# Redesigning a minibinder against a putative gamma-glutamylcyclotransferase

Our target was a putative gamma-glutamylcyclotransferase from Eurotiales.

Target sequence: MGDNAFFFYGTLMVPAILHRIVHGSSTPEPWQKALLTTRPALLPGYRRYRVQNADYPAILPYTPPSDSSVLGVVVTGLTEGDVLRLDIFEGTMYEKRAVKVKVPKRSDKDNEDDTSLQKGLDQTAHLTGKQQEDDEMEEVDATTYVWTDPEEDLDMGSEWDFESFKRDKLQWWITAPESEL

Starting minibinder: RNPFYRELFPPVLKGYSEAVRAGSPEAETFLEFAYKTLAAAKESKNDPALLEEYIRQLEEKARELGILPPQ

Predicted starting complex, target first:
Amino acid sequence: MGDNAFFFYGTLMVPAILHRIVHGSSTPEPWQKALLTTRPALLPGYRRYRVQNADYPAILPYTPPSDSSVLGVVVTGLTEGDVLRLDIFEGTMYEKRAVKVKVPKRSDKDNEDDTSLQKGLDQTAHLTGKQQEDDEMEEVDATTYVWTDPEEDLDMGSEWDFESFKRDKLQWWITAPESEL
Amino acid sequence: RNPFYRELFPPVLKGYSEAVRAGSPEAETFLEFAYKTLAAAKESKNDPALLEEYIRQLEEKARELGILPPQ
């Protein structure tokens, strides 16, 4: 049972990809799925960019922080061994950073499949920037991966689009050899 | 992202996972070593020779602990 919480904003938002990295299979055993809890979440003060010539995104702090936020998921239950696997997967282009994310209060037991995840993401996006954001969301401490390579490697004029990723790239990411990811 | 980490590291991660499932104390020892070594590798990301040395150290430690078979 793990006590690490991570905010994911890119390819690892997809449960099959996350389980592939953490559990060694995109279709893990039910007891492995039960070790992790995934909730939709909002990270204020960051912006998500496409990485040049890559399928995955990156985030950097955005100025002014009130003008940008990143929609993603917070995953809890990660062990230190799970974090080792994530660190290896993310490589040297990202550093871990402590952040505070906002999580809808009604979201804490769903999101194990794509339909539930998308519904939670849509609900979270609907709450963003509204009066009820403070009343309907709670603040959660998490770790996230922030870009540390040159910014010229990012497409700063393009936002990374999760739905396009799922439509166009997802099948490769769950079937390709790990050495190619 | 550095593809050679993935190419060199999958046998180590498989062995680590097996050690964890077996309840082996060597898994915890390896975990501590791996975190320190990866932190150093990340600080040296612009020096390919140092990165290769840290990867070699991880493989050597894994063999010492029985996480990878002997050479």
């Amino acid at each position: 049972m793990g006590d690490n919480a991570f905010f994911f904003y890119g390819t690892l938002m997809v449960p099959a990809i996350l389980h592939r990295i953490v559990h060694g299979s995109s279709t893990p055993e039910p007891w492995q799925k039960a070790l992790l809890t995934t909730r939709p979440a909002l990270l204020p003060g960051y912006r998500r960019y496409r990485v040049q010539n890559a399928d995955y995104p990156a985030i950097l702090p955005y100025t002014p922080p009130s003008d940008s936020s990143v929609l993603g998921v917070v995953v809890t239950g990660l062990t230190e061994g799970d974090v080792l696997r994530l660190d290896i997967f993310e490589g040297t282009m990202y550093e871990k950073r402590a952040v505070k994310v906002k999580v809808p209060k009604r979201s804490d037991k769903d999101n194990e499949d794509d339909t539930s995840l998308q519904k939670g993401l849509d609900q979270t996006a609907h709450l963003t920037g509204k009066q009820q954001e403070d009343d309907e969301m709670e603040e959660v401490d998490a770790t996230t991966y922030v870009w540390t390579d040159p910014e010229e490697d990012l497409d700063m004029g393009s936002e990374w689009d999760f739905e396009s990723f799922k439509r166009d790239k997802l099948q490769w990411w769950i079937t390709a050899p790990e050495s190619e990811l | 992202r550095n593809p050679f980490y993935r190419e060199l590291f999958p046998p180590v991660l498989k062995g680590y996972s097996e050690a964890v499932r077996a309840g082996s104390p060597e898994a915890e020892t390896f975990l501590e070593f791996a975190y320190k070594t990866l932190a150093a590798a990340k600080e040296s990301k612009n020096d390919p020779a140092l990165l290769e040395e840290y990867i070699r150290q991880l493989e050597e430690k894994a063999r010492e602990l029985g996480i990878l078979p002997p050479q």

Every structure here was predicted, and every effect on binding was computed from those models rather than measured.

## Design 1: Phe9 to Arg, Ser17 to Val

We begin in the binder's first helix, where changing Phe9 to Arg and Ser17 to Val sent computed binding sharply down from the start. Phe9 had only grazed the target's Ile88, while Ser17 had hydrogen-bonded to its Arg85. Valine has no hydroxyl to keep that bond, which may have mattered, but the complex was too uncertain to show new contacts.

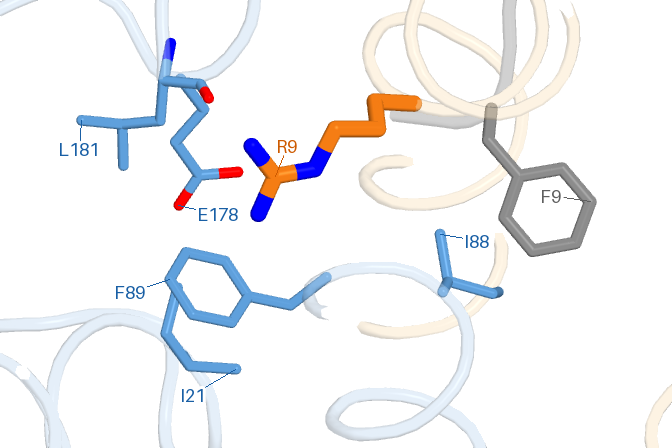
Phe9 to Arg near the target's Ile88, Phe89 and Glu178, with the old side chain gray, the new one orange and target residues blue. Throughout, dashed lines are the polar contacts of just the one model drawn; the description keeps to bonds found in a majority of the models.

## Design 2: Pro3 to Ala, Leu13 to Arg

With Pro3 changed to Ala and Leu13 to Arg, the binder was predicted to bind far worse and could not be placed reliably. Pro3, in the opening loop, had no lasting contact. Leu13, in the first helix, had rested against the target's Arg85 and Ile88, and its backbone hydrogen-bonded to Arg85. A positive side chain plausibly suited neither neighbor.

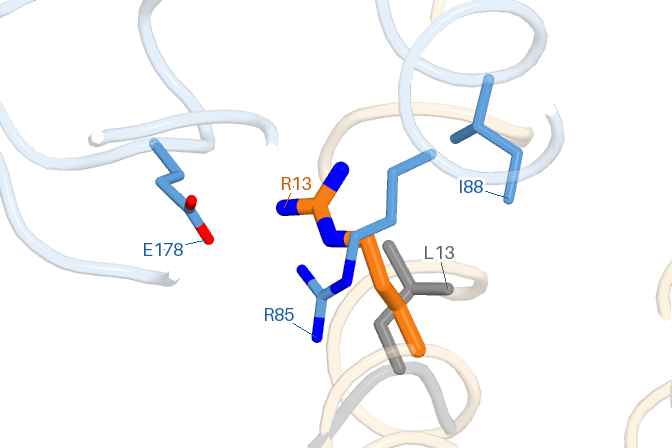
Leu13 to Arg, overlaid on the earlier pose, with the target's Arg85, Ile88 and Glu178.

## Design 3: Glu7 to Asp, Lys45 to Arg

Two conservative loop changes, Glu7 to Asp and Lys45 to Arg, left computed binding about level. Binder position 7 stayed out of steady contact. Arg45, like the lysine, touched the target's Thr92 and hydrogen-bonded to the backbone of Thr148, but it traded a further bond to Thr148 for a salt bridge with Asp149. Perhaps that was an even exchange, and neither change was kept.

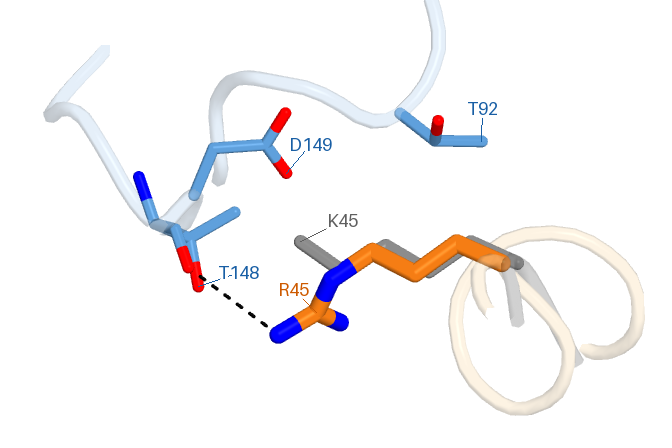
Lys45 to Arg beside the target's Thr92, Thr148 and Asp149.

## Design 4: Arg1 to Leu, Arg21 to Phe

Changing Arg1 to Leu and Arg21 to Phe was computed to be strongly unfavorable, with no trustworthy binding mode. The binder's terminal Arg1 had lain against the target's Leu181, whereas Arg21, in the first helix, had no regular partner. Both changes replaced a charge with a hydrophobic group, but the old contacts hardly explained so large a loss.

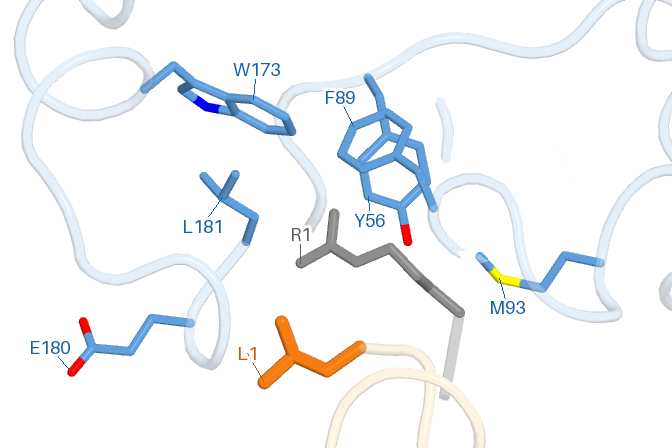
Arg1 to Leu, superposed on the earlier pose, near the target's Tyr56, Phe89 and Leu181.

## Design 5: Arg6 to His, Leu31 to Arg

Next came Arg6 to His in the opening loop and Leu31 to Arg in the second helix, and the binder was predicted to bind about as well as before. His6 kept a hydrogen bond to the backbone of the target's Leu181, added one to that of Ser179, and touched Glu180 and Leu181. Arg31 retained the leucine's contacts with the target's Glu80 and Leu84 and formed a salt bridge with Glu80. Notice that added contacts brought no clear gain. The starting design remained the running best.

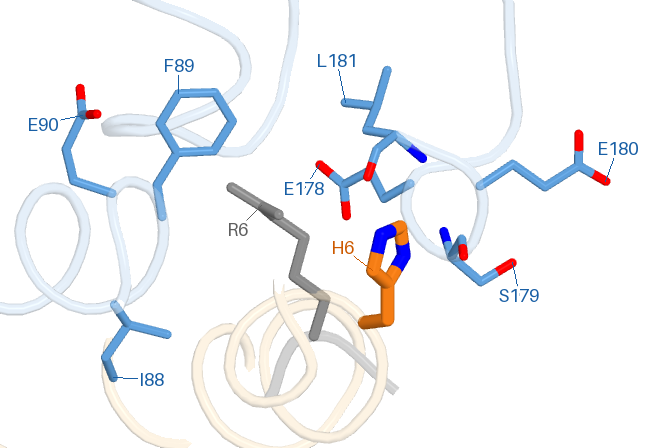
Arg6 to His near the target's Ser179, Glu180 and Leu181.

## Design 6: Tyr5 to Lys, Leu13 to Gln

The binder carrying Tyr5 to Lys and Leu13 to Gln was expected to be a much weaker one, and its placement was doubtful. Tyr5, in the opening loop, had no consistent contact, while Leu13 had covered the target's Arg85 and Ile88. Both charged and neutral polar replacements of Leu13 had now accompanied large losses. That suggested a need for a nonpolar side chain, although neither was tested alone.

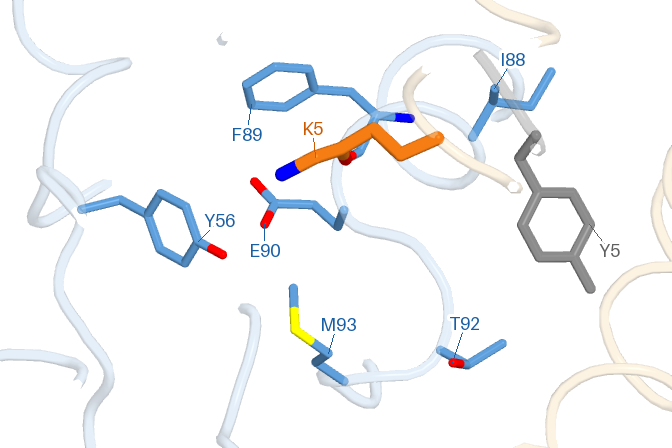
Tyr5 to Lys near the target's Ile88, Phe89 and Met93.

## Design 7: Tyr35 to Glu, Leu68 to Ile

Computed binding went up when Tyr35 became Glu and Leu68 became Ile. Tyr35, in the binder's second helix, had leaned on the target's Val83 and Leu84 and hydrogen-bonded to the backbone at Glu80 and Leu84. Glu35 gave all that up and sat near Glu80, a like charge that would ordinarily repel it. Position 68, in the binder's tail, made no steady contact either way. These contacts did not explain the gain, so neither change earned individual credit. Both were carried forward in the new running best.

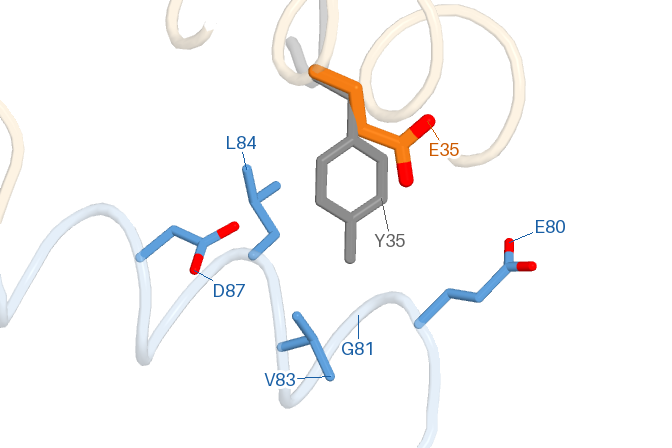
Tyr35 to Glu beside the target's Glu80, Val83 and Leu84.

## Design 8: Leu38 to Glu, Leu51 to Phe

Against that running best, Leu38 to Glu with Leu51 to Phe was predicted to destabilize the complex severely, leaving its arrangement unresolved. The binder's Leu38, in the second helix, had sat against the target's Ile88, and Leu51, in the third, had brushed Thr92. Putting a carboxylate on a hydrophobic surface near the target's Asp87 was probably costly, though the larger ring at position 51 may have contributed.

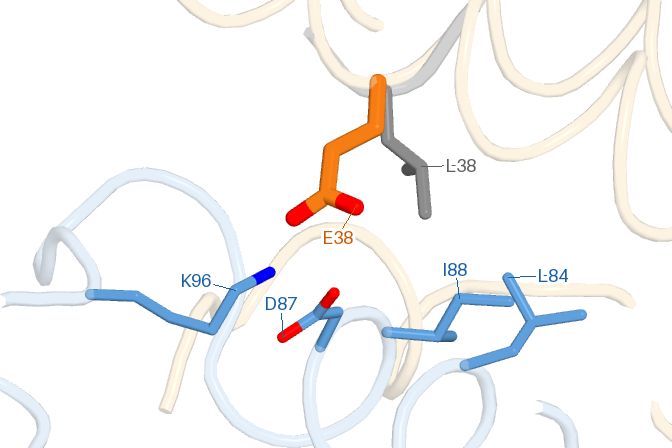
Leu38 to Glu, placed on the earlier pose, with the target's Leu84, Asp87 and Ile88.

## Design 9: Arg1 to His, Phe9 to Ile

Changing Arg1 to His and Phe9 to Ile made computed binding go down. In the running best, the terminal Arg1 only skimmed the target's Tyr56. His1 made similarly faint contact with Tyr56, Met93, Glu180 and Leu181. In the binder's first helix, Ile9 met the target's Glu178 just as Phe9 had. No partner disappeared, so the cause remained unclear.

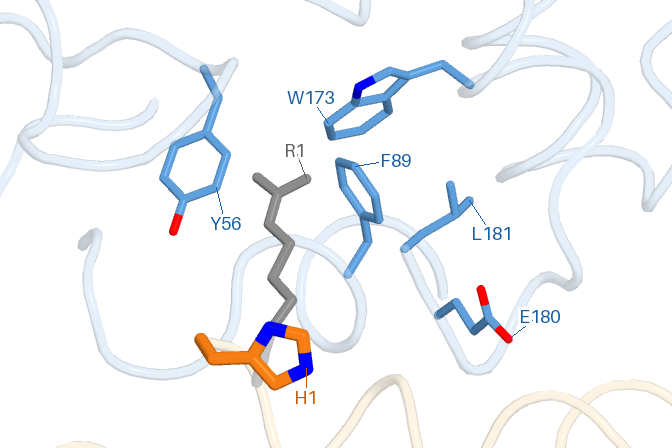
Arg1 to His near the target's Tyr56, Glu180 and Leu181.

## Design 10: Arg1 to Ile, Ala34 to Trp

Arg1 to Ile, together with Ala34 to Trp, gave a binder predicted to bind far worse, with no dependable model of the complex. Arg1 had only its faint contact with the target's Tyr56, but Ala34, in the second helix, lay directly against the target's Leu84. A bulky indole may not have fitted where a methyl group did. Still, every design replacing Arg1 had lost ground, so that change remained a suspect too.

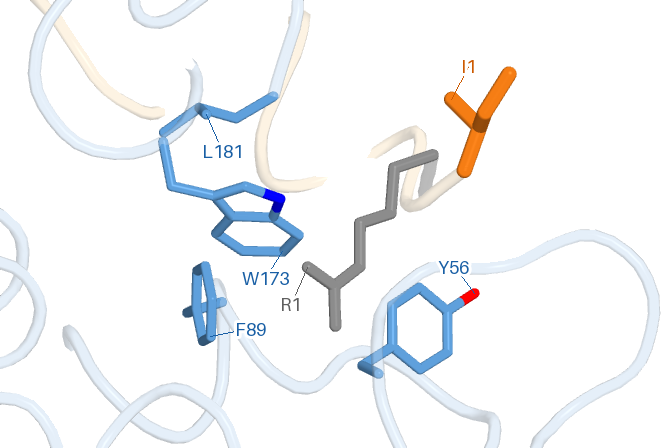
Arg1 to Ile near the target's Tyr56, Phe89 and Leu181.

## Design 11: Phe4 to Asp, Leu38 to Val

Computed binding went steeply down with Phe4 changed to Asp and Leu38 to Val, and the binder's position became uncertain. Phe4, in the opening loop, had lightly touched the target's Ile88 and Thr92, and Leu38 had pressed against Ile88. One change brought a charge toward that isoleucine and the other shortened a side chain covering it. This design alone could not separate their effects.

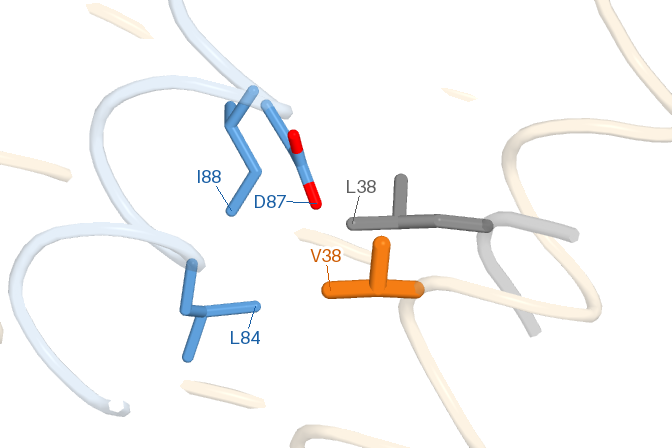
Leu38 to Val beside the target's Leu84, Asp87 and Ile88.

## Design 12: Tyr16 to Leu, Leu31 to Gly

Trimming Tyr16 to Leu and Leu31 to Gly was computed to be highly unfavorable, and no convincing complex emerged. From the binder's first helix, Tyr16 had covered the target's Gly81 and Leu84. From the second, Leu31 had met Glu80 and Leu84. The pair probably stripped away surface around Leu84, and glycine may also have loosened the helix. Arginine's apparent tolerance at position 31 in design 5 fitted a need for a substantial side chain there.

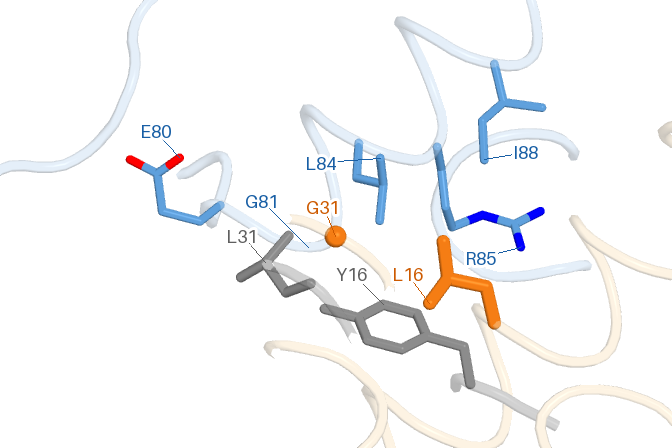
Tyr16 to Leu and Leu31 to Gly near the target's Glu80, Gly81 and Leu84.

## Design 13: Lys14 to Arg, Glu28 to Gln

With Lys14 changed to Arg and Glu28 to Gln, we had an expected weaker binder. Lys14, in the first helix, had just reached the target's Arg85, whereas Arg14 found no stable partner. In the second helix, Gln28 removed a like-charge pairing with the target's Glu80 and kept only a glancing contact. Relieving repulsion would normally help, so these contacts offered little explanation.

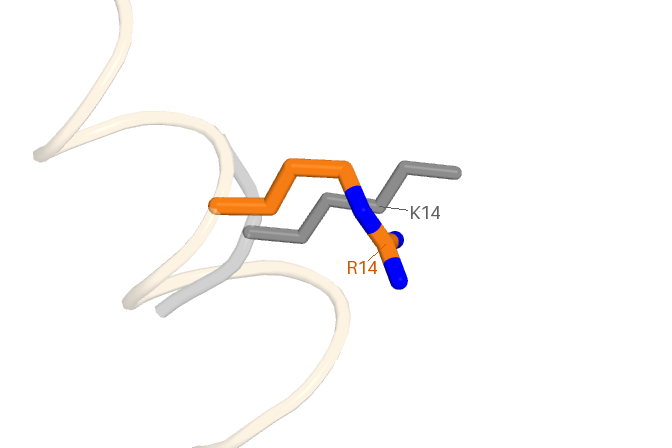
Lys14 to Arg, with no target residue close enough to be drawn.

## Design 14: Lys14 to Arg, Leu38 to Val

Combining Lys14 to Arg with Leu38 to Val was predicted to stabilize the complex, and this became the running best. Arg14 replaced the lysine's faint contact with the target's Arg85 with a salt bridge to Glu178. Val38 kept the leucine's contact with the target's Ile88 and added Leu84.

Elsewhere in the binder, Phe4 settled onto the target's Ile88 and Tyr16 lost contact with Leu84. The binder's Lys42 came against the target's Asp87 and hydrogen-bonded to its backbone, releasing that of Tyr94.

Each change had already appeared in a losing design, so its effect seemed to depend on its companion. Since valine could be accommodated, Phe4 to Asp became the likelier cause of the loss in design 11.

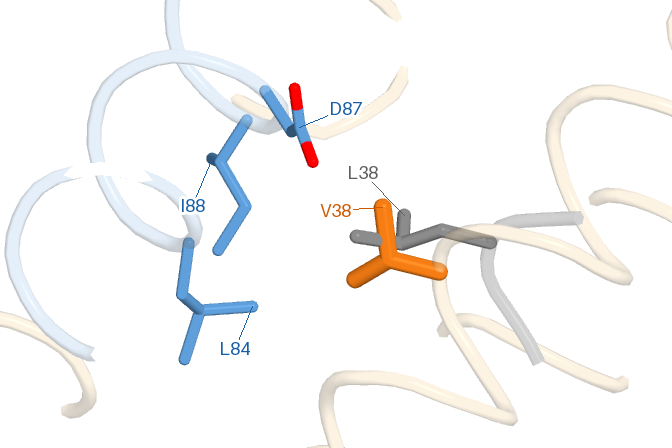
Leu38 to Val with the target's Leu84, Asp87 and Ile88.

## Design 15: Ser17 to Asp, Lys36 to Leu

Changing Ser17 to Asp and Lys36 to Leu was predicted to destabilize the complex greatly. Asp17, in the first helix, turned the serine's hydrogen bond with the target's Arg85 into a salt bridge, while position 36, in the second helix, stayed without a steady contact.

However, the binder shifted. Its Lys42 regained the backbone of the target's Tyr94, but its Asn2 and Tyr5 let go of the target's Phe89, and its Phe4 left Ile88. Those losses in the opening loop may have outweighed the new charge pair, and neither change was kept.

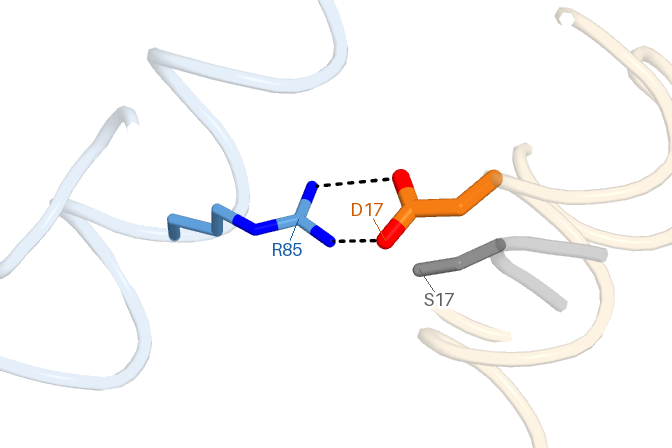
Ser17 to Asp beside the target's Arg85, with the old binder overlaid on the new pose.

## What this target wants from a binder

The best overall was design 14, carrying Lys14 to Arg, Tyr35 to Glu, Leu38 to Val and Leu68 to Ile. It was predicted to bind far better than the start, with a confidently modelled interface.

Final sequence: RNPFYRELFPPVLRGYSEAVRAGSPEAETFLEFAEKTVAAAKESKNDPALLEEYIRQLEEKARELGIIPPQ

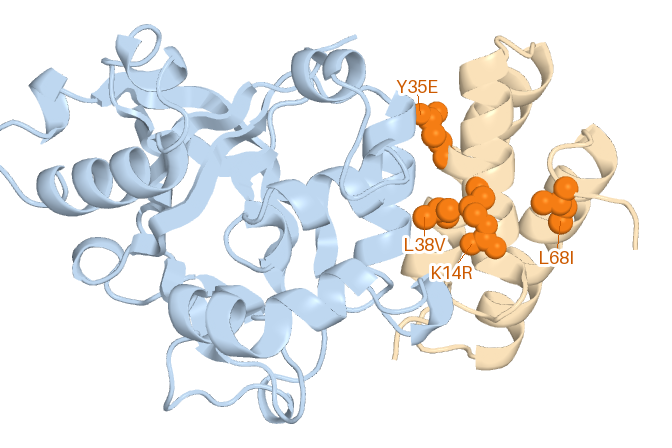
The final complex, with the target pale blue, the binder pale orange and side chains that differ from the start as orange spheres.

Because changes always came in pairs, the lessons for single positions are inferences. Above all, the predictions favor nonpolar cover for the target's Leu84 and Ile88. The binder supplied it with leucine at 13, a sizable side chain at 31, a small one at 34 and a compact aliphatic one at 38. Its aromatic Phe4 and Tyr5 closed over the target's Ile88, with Tyr5 also reaching Phe89 and Leu181, while Tyr16 lay over Gly81.

Around that patch, the models favor polar partners. The binder's Ser17 hydrogen-bonded to the target's Arg85, and its Arg14 paired with Glu178. Its Asn2 and Lys42 bonded to the target's backbone, and its Lys45 engaged Thr148 and Asp149, where arginine appeared to serve about equally.

The predictions argue against polar replacements at binder position 13, acids at 4 or 38, bulk at 34, shrinking 16 and 31 together, and replacing Arg1 or Ser17. They also caution against judging by charge pairs alone: the best design kept Glu28 and Glu35 near the target's Glu80, and several designs gained a salt bridge with no gain in computed binding.